Student: The surface this antibody Fv covers is a patch of helices and loops on an Empedobacter protein containing an RNA polymerase alpha subunit C-terminal domain.

The target sequence is: MKNNKIHSSSLSTKAKNTLSDFYWLTIGGKKIYKEISFSDVEPVNLAQISKLRNVGIITIKELTNFCKENDINYKAYKKPVDNRGRNKKQKQHA

The starting heavy-chain and light-chain sequences are: VH: QVQLVQSGAEVKKPGASVKVSCKASGYTLDDLIIHWVRQAPGQGLEWMGHIVYILGVTKYAPRLQDRVTMTRDTSTSTVYMELSSLRSEDTAVYYCAREHFYKDEFYWGQGTTVTVSS VL: DVVMTQSPLSLPVTLGQPASISCKSSQSVVASDGTNFLHWFQQRPGQSPRRLIYKGSNRDSGVPDRFSGSGSGTDFTLKISRVEAEDVGVYYCMQDKHFPYTFGQGTRLEIK

Backbone model:
Amino acid sequence: MKNNKIHSSSLSTKAKNTLSDFYWLTIGGKKIYKEISFSDVEPVNLAQISKLRNVGIITIKELTNFCKENDINYKAYKKPVDNRGRNKKQKQHA
Amino acid sequence: QVQLVQSGAEVKKPGASVKVSCKASGYTLDDLIIHWVRQAPGQGLEWMGHIVYILGVTKYAPRLQDRVTMTRDTSTSTVYMELSSLRSEDTAVYYCAREHFYKDEFYWGQGTTVTVSS
Amino acid sequence: DVVMTQSPLSLPVTLGQPASISCKSSQSVVASDGTNFLHWFQQRPGQSPRRLIYKGSNRDSGVPDRFSGSGSGTDFTLKISRVEAEDVGVYYCMQDKHFPYTFGQGTRLEIK
């Protein structure tokens, strides 16, 4: 079934909170957590979301698969490339 | 007691641009939203826009969106507000203010006076 | 834009007496779950603004308990139970529910 609300979707708690934080940071907080829909965060910008505190590759993969499976528009994540083309970890604070 | 330190006062001619800096001491800007608010002499406060530091995403008040640009420099923990095509009515004190996304914290910089005169 | 209307615009108060400042918004700034997007700021003479009250009724860190905020929907009040000399300044309400964010025009509090 299609579920328009992020809160009531089948996503993990971490993924739901990640999308809610993204909404609040980018849209300016016009909706409370339980009212935020996937249309409010489309296209789901996984490149930007990967920069949020405590967002790792597991959450990014979950969100990518969910968007594909539910026909939600998204912008793909690409791992940053550093020295000589190897993937680098997202910078984390201690 | 987190300090936001802004650049010094500016005097500009009409048609010029001004770029004001705002640096947070003691914190990274990763979890912060930086607002810019101005106050014309003897007047109230006007929200100009904000920048989400970690994302670089900006949102500008519609009245100013054609003339304002907000940026950040991650290497110096500094955000900037640039206002172009200055007019005399842009004479004001320009404040940066920081909002912490995860905490109930909101602090203001000391203000930067910008004077636009012939 | 949501218009924030403060009254009075000028508020002379005898030291030690209460003060009350009204703020009315042209649209509700309270969400359906009761989350309040109305905030109060104080600007002392020659200083940057300081947040006093956030989300309608929460005092910010270091704000004396003589300051209180109340109200809902479109009608809000800032109260000072006993005005002190350090309270002289301009008080602004502000909403961040609706884009763009807007301030009231300010209420100047003076000791008479």

How should I read the comparisons?

Tutor: Every structure and outcome here comes from computation, not from measurement. Each mutant is compared with the parent sequence, meaning the best design so far. Residues are numbered sequentially along each chain, not by an antibody scheme.

Student: What happens with heavy-chain V57→L + F101→M?

Tutor: The pair is predicted to be severely damaging. In the parent sequence, heavy-chain V57 in CDR-H2 rests against target T26, while heavy-chain F101 in CDR-H3 spans target D21, W24 and L25. The mutant cannot be placed reliably on the target. Flexible methionine may be a poor substitute for a flat ring, but either mutation could be responsible.

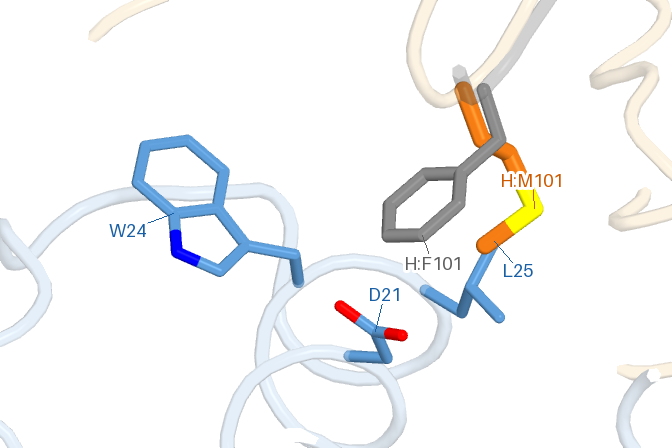
Heavy-chain F101→M is overlaid on the parent's pose near target D21, W24 and L25, with the old side chain gray, the new one orange and target residues blue. In every panel, a dashed line is a polar contact in that particular model; the text follows the consensus of the predictions, so the two can differ.

Student: How about heavy-chain H100→N + light-chain A31→L?

Tutor: This mutant is predicted to be advantageous, and it becomes the parent sequence. In CDR-L1, light-chain A31 only grazes target I32, whereas leucine lies against target K31 and I32. Heavy-chain position 100 has no consistent target contact in either form, and light-chain S32 loses its hydrogen bond to target E35. The added nonpolar contact is a plausible source of the gain, though neither mutation is tested alone.

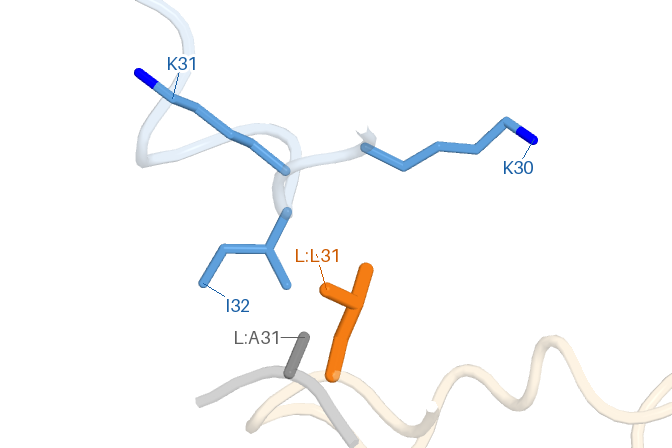
Light-chain A31→L is shown with target K30, K31 and I32.

Student: What does heavy-chain I54→Y do?

Tutor: It is predicted to be damaging. Both side chains reach from CDR-H2 to target K51, and heavy-chain Y102 even gains a hydrogen bond to target D21. The contacts do not explain the decline, although tyrosine may be too bulky here.

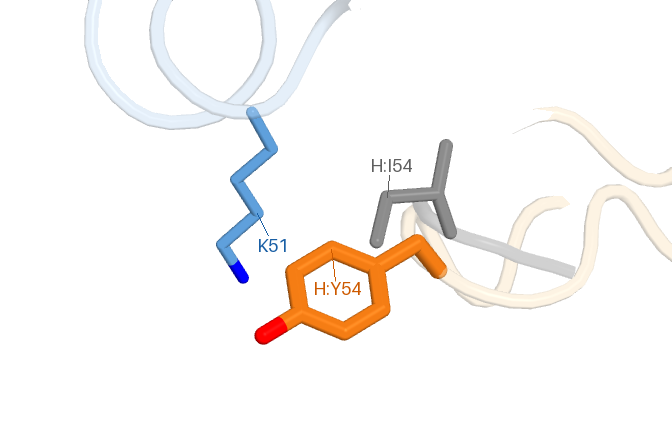
Heavy-chain I54→Y appears beside target K51.

Student: And heavy-chain I33→G + L55→H?

Tutor: Together they are predicted to be highly damaging. Heavy-chain I33 in CDR-H1 normally meets target L25, and heavy-chain L55 in CDR-H2 nestles against target Q48, K51 and L52. No dependable arrangement emerges for the mutant. Glycine removes one hydrophobic side chain and histidine makes the other more polar, so either could undermine the packing.

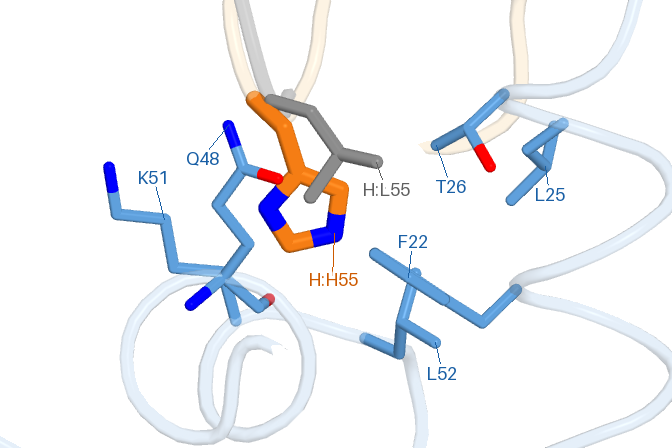
Heavy-chain L55→H is overlaid on the parent's pose among target residues including Q48, K51 and L52.

Student: What comes of light-chain L31→F?

Tutor: That single mutation is predicted to be severely damaging. Leucine fits against target K31 and I32, but with phenylalanine the antibody's placement becomes uncertain. Since both are hydrophobic, I infer that shape matters, and that a rigid ring fits poorly where a branched chain sits well.

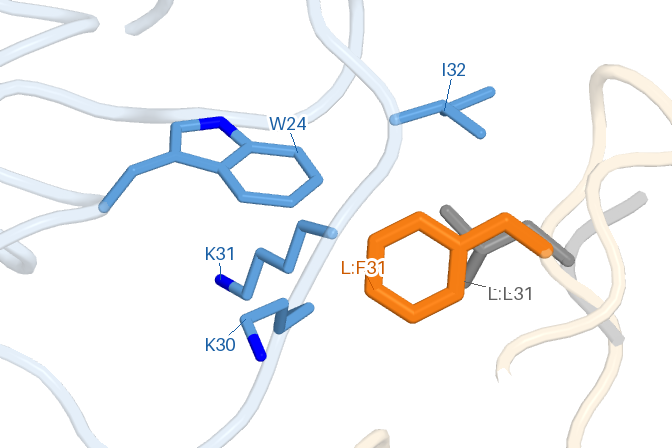
Light-chain L31→F is overlaid on the parent's pose beside target W24, K30, K31 and I32.

Student: How does heavy-chain Y102→Q + light-chain L31→Q fare?

Tutor: The combination is predicted to be strongly damaging. In the parent sequence, heavy-chain Y102 in CDR-H3 leans on target R53, and light-chain L31 on target K31 and I32. The mutant gives no trustworthy complex to inspect. Polar glutamine may replace those packing surfaces poorly, but the two effects cannot be separated.

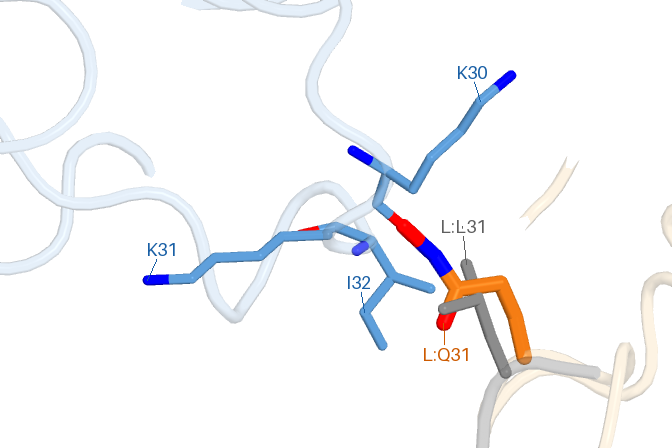
Light-chain L31→Q is drawn with target K30, K31 and I32.

Student: What about heavy-chain F101→Y + light-chain F37→A?

Tutor: This one is predicted to be damaging. The tyrosine keeps the ring's contacts with target D21, W24 and L25 and adds a hydrogen bond to D21, while light-chain S32 regains its bond to target E35. However, alanine gives up the contacts that light-chain F37 makes from CDR-L1 to target W24 and K30. That lost packing may outweigh the new hydrogen bonds.

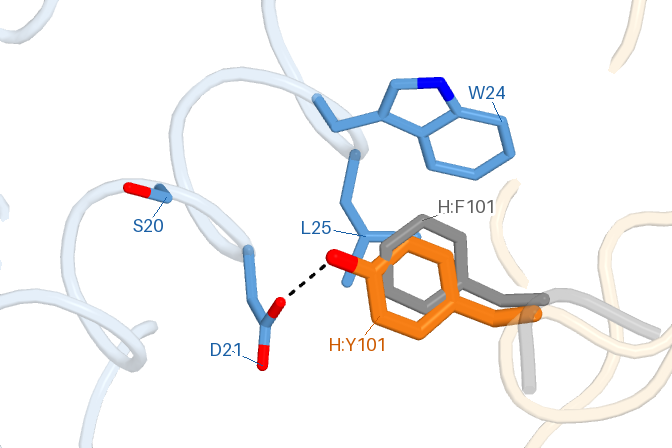
Heavy-chain F101→Y is shown with target S20, D21, W24 and L25.

Student: Where does light-chain D33→Y + Y101→E stand?

Tutor: It is predicted to be tolerated, about level with the parent sequence, which stays in place. Light-chain position 33 touches target I32 with either side chain. In CDR-L3, light-chain Y101 only brushes target G28 and K30, and glutamate makes no lasting contact. Elsewhere, light-chain L31 picks up target W24 and K30, while light-chain D96 loses a backbone hydrogen bond to target K30. These shifts may roughly cancel.

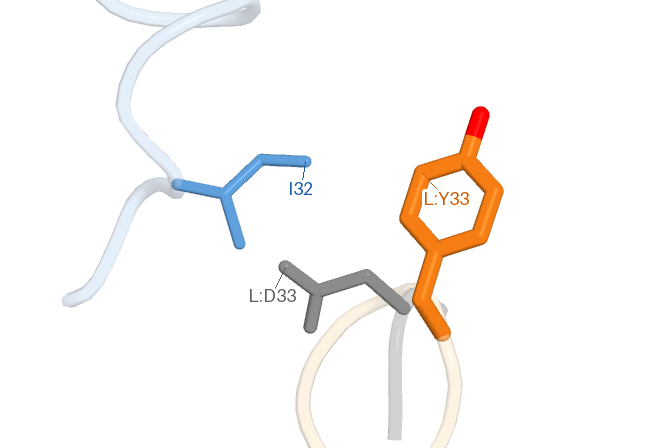
Light-chain D33→Y appears next to target I32.

Student: And light-chain L31→K + D96→L?

Tutor: Those mutations are predicted to be damaging. The lysine merely skims target G29, K30, K31 and I32, and it brings a positive charge near two target lysines, which is probably unfavorable. In CDR-L3, light-chain position 96 loses its backbone hydrogen bond to target K30. Light-chain F37 also loses touch with target W24, so several losses could contribute.

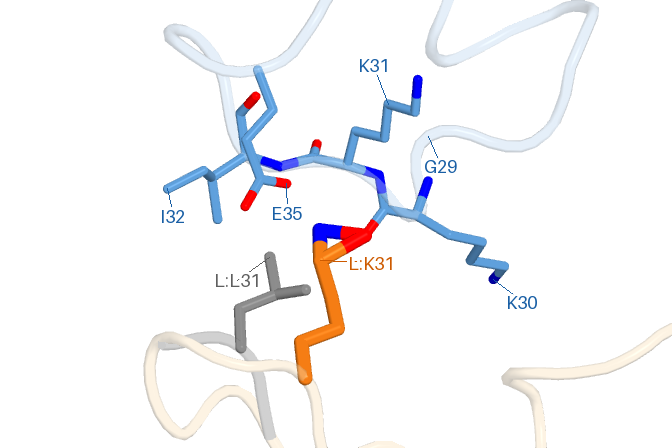
Light-chain L31→K is drawn with target G29, K30, K31, I32 and E35.

Student: What is the effect of heavy-chain I54→V + light-chain F37→Y?

Tutor: The pair is predicted to be advantageous, and both mutations enter the parent sequence. The smaller valine touches target K51 only lightly, while tyrosine keeps an aromatic ring against target W24 and K30. Light-chain L31 now reaches those same two residues, and light-chain S32 again bonds to target E35. CDR-L1 may be settling more snugly, though neither mutation can take sole credit.

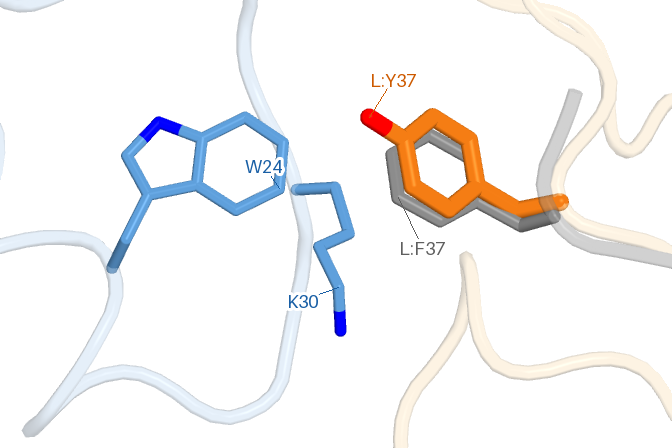
Light-chain F37→Y is shown beside target W24 and K30.

Student: How does light-chain F99→L compare?

Tutor: It is predicted to be advantageous and is carried forward. Both side chains extend from CDR-L3 to target G28, and heavy-chain K59 gains a hydrogen bond to the backbone of target T26. Glycine leaves the target's backbone exposed, and the smaller leucine may let that loop sit closer.

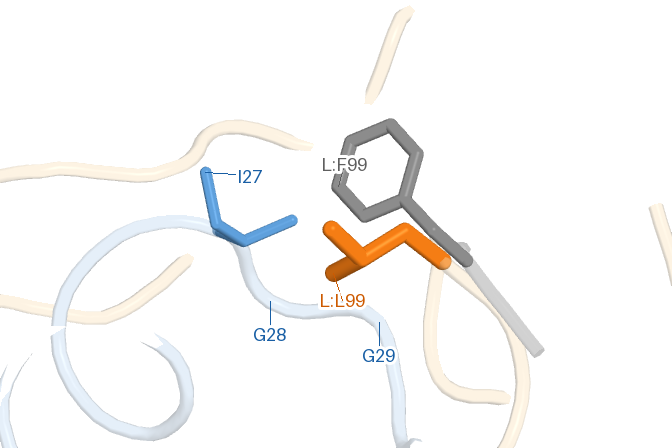
Light-chain F99→L appears with target I27, G28 and G29.

Student: What follows from heavy-chain I33→P?

Tutor: Proline there is predicted to be severely damaging. The isoleucine's contact with target L25 disappears, and the losses spread: heavy-chain V52 leaves target L25, heavy-chain K59 loses its bond to target T26, and heavy-chain F101 leaves target D21. Proline restricts the backbone and lacks an amide hydrogen, so it may distort the surrounding site.

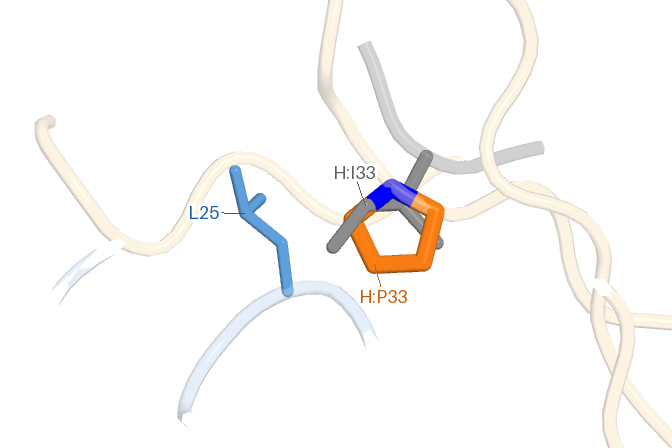
Heavy-chain I33→P is drawn beside target L25.

Student: How about heavy-chain K59→E + light-chain Y37→E?

Tutor: This mutant is predicted to be highly damaging. In the parent sequence, heavy-chain K59 in CDR-H2 bonds to the backbone of target T26 and I27, and light-chain Y37 covers target W24 and K30. The mutant's position on the target is unresolved. Charged glutamate can neither donate lysine's hydrogen bonds nor supply a ring, so either change could explain the result.

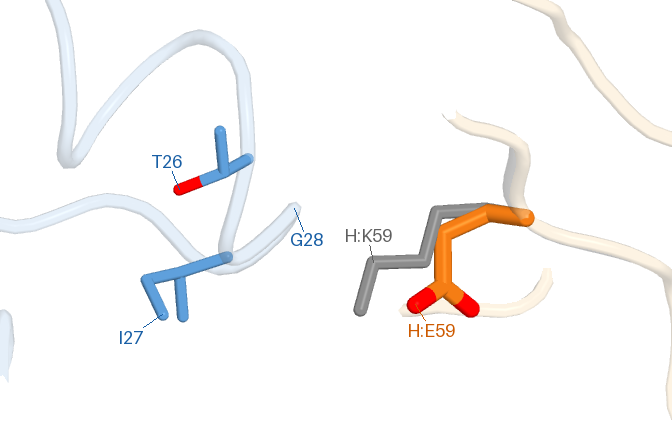
Heavy-chain K59→E is overlaid on the parent's pose near target T26, I27 and G28.

Student: What does heavy-chain F101→I give?

Tutor: The swap is predicted to be strongly damaging. Phenylalanine spans target D21, W24 and L25, but isoleucine reaches only L25. Light-chain L31 gains contact with target K31, and light-chain Y101 bonds to the backbone of target G28, without making up the difference. The ring's breadth seems to matter beyond its hydrophobicity.

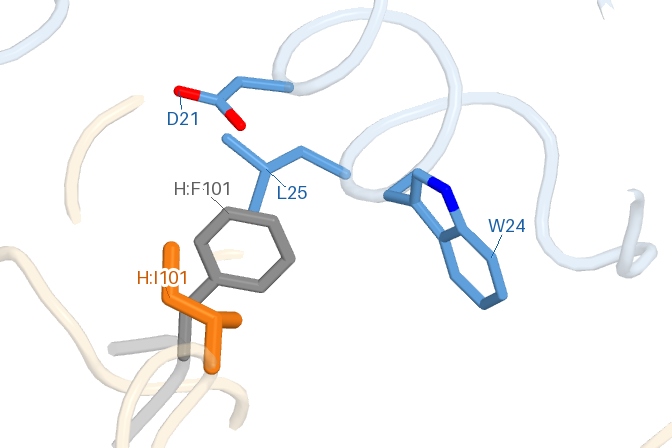
Heavy-chain F101→I is shown with target D21, W24 and L25.

Student: And heavy-chain V54→I + light-chain L31→T?

Tutor: That combination is predicted to be damaging. Heavy-chain position 54 meets target K51 either way. Threonine retains leucine's contacts with target K30 and I32 but misses W24. Its shorter, more polar side chain may be the cause, though the return to isoleucine could also contribute.

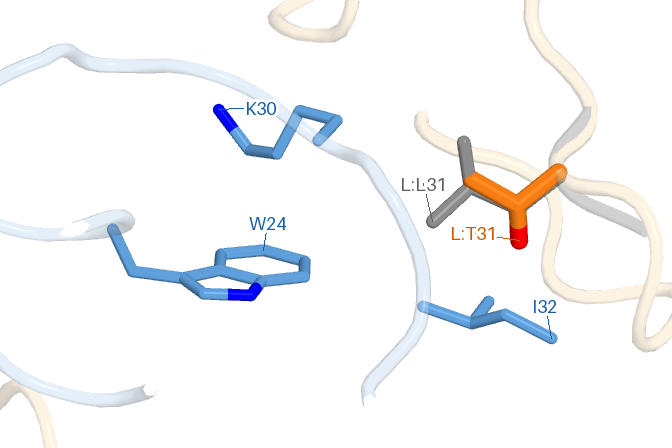
Light-chain L31→T appears with target W24, K30 and I32.

Student: What happens with heavy-chain I33→L + light-chain S32→R?

Tutor: Together these are predicted to be severely damaging. Leucine still meets target L25, and arginine replaces serine's hydrogen bond to target E35 with a salt bridge and some packing. The contacts therefore do not account for the drop, and it cannot be assigned to either mutation.

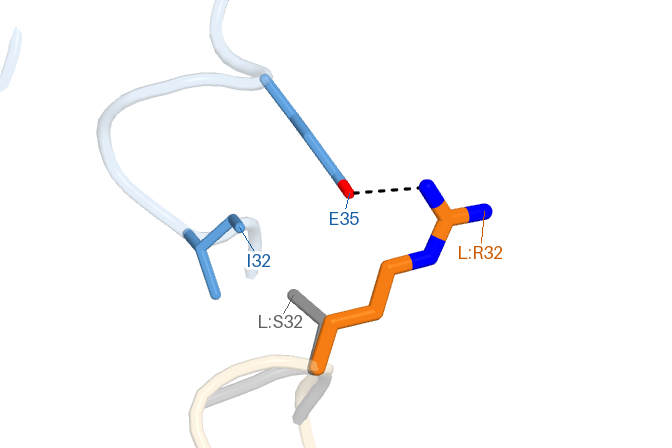
Light-chain S32→R is drawn with target I32 and E35.

Student: Which design is best overall?

Tutor: The one carrying heavy-chain I54→V + H100→N and light-chain A31→L + F37→Y + F99→L. It is predicted to be far better than the starting design, with a confidently modelled interface.

Its sequences are: VH: QVQLVQSGAEVKKPGASVKVSCKASGYTLDDLIIHWVRQAPGQGLEWMGHIVYVLGVTKYAPRLQDRVTMTRDTSTSTVYMELSSLRSEDTAVYYCARENFYKDEFYWGQGTTVTVSS VL: DVVMTQSPLSLPVTLGQPASISCKSSQSVVLSDGTNYLHWFQQRPGQSPRRLIYKGSNRDSGVPDRFSGSGSGTDFTLKISRVEAEDVGVYYCMQDKHLPYTFGQGTRLEIK

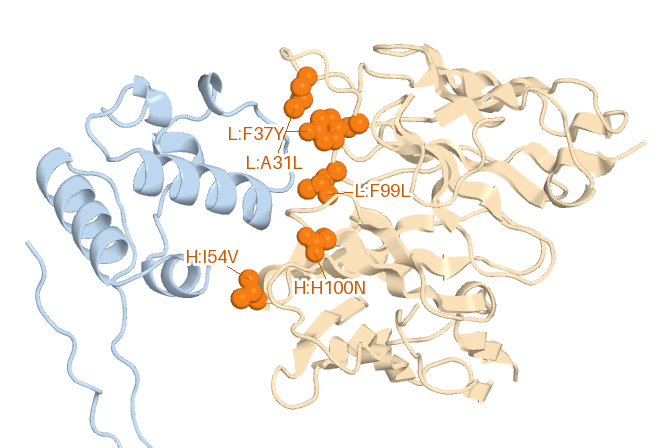
The whole final complex shows the target in pale blue and the antibody in pale orange, with side chains that differ from the start as orange spheres.

Student: So what does this target want from a binder?

Tutor: The predictions favor well-fitted hydrophobic packing around target W24 and L25. That means aromatic rings at heavy-chain 101 and light-chain 37, with heavy-chain I33 and V52 against target L25. Leucine is the favored residue among those tried at light-chain 31, where it links target W24, K30 and I32.

Along target T26 to G28, they favor a hydrogen-bond donor such as lysine at heavy-chain 59, and leucine over phenylalanine at light-chain 99. Near target K51, the best design uses aliphatic side chains, heavy-chain V54 and L55, while the small light-chain S32 bonds to target E35.

Single mutations argue against proline at heavy-chain 33, tyrosine at heavy-chain 54, isoleucine at heavy-chain 101 and phenylalanine at light-chain 31. Paired mutations argue, less directly, against polar residues at light-chain 31, glutamate at heavy-chain 59 and removing the ring at light-chain 37. An extra hydrogen bond or salt bridge is no guarantee of a predicted gain, so the predictions favor preserving the shape of the packing first.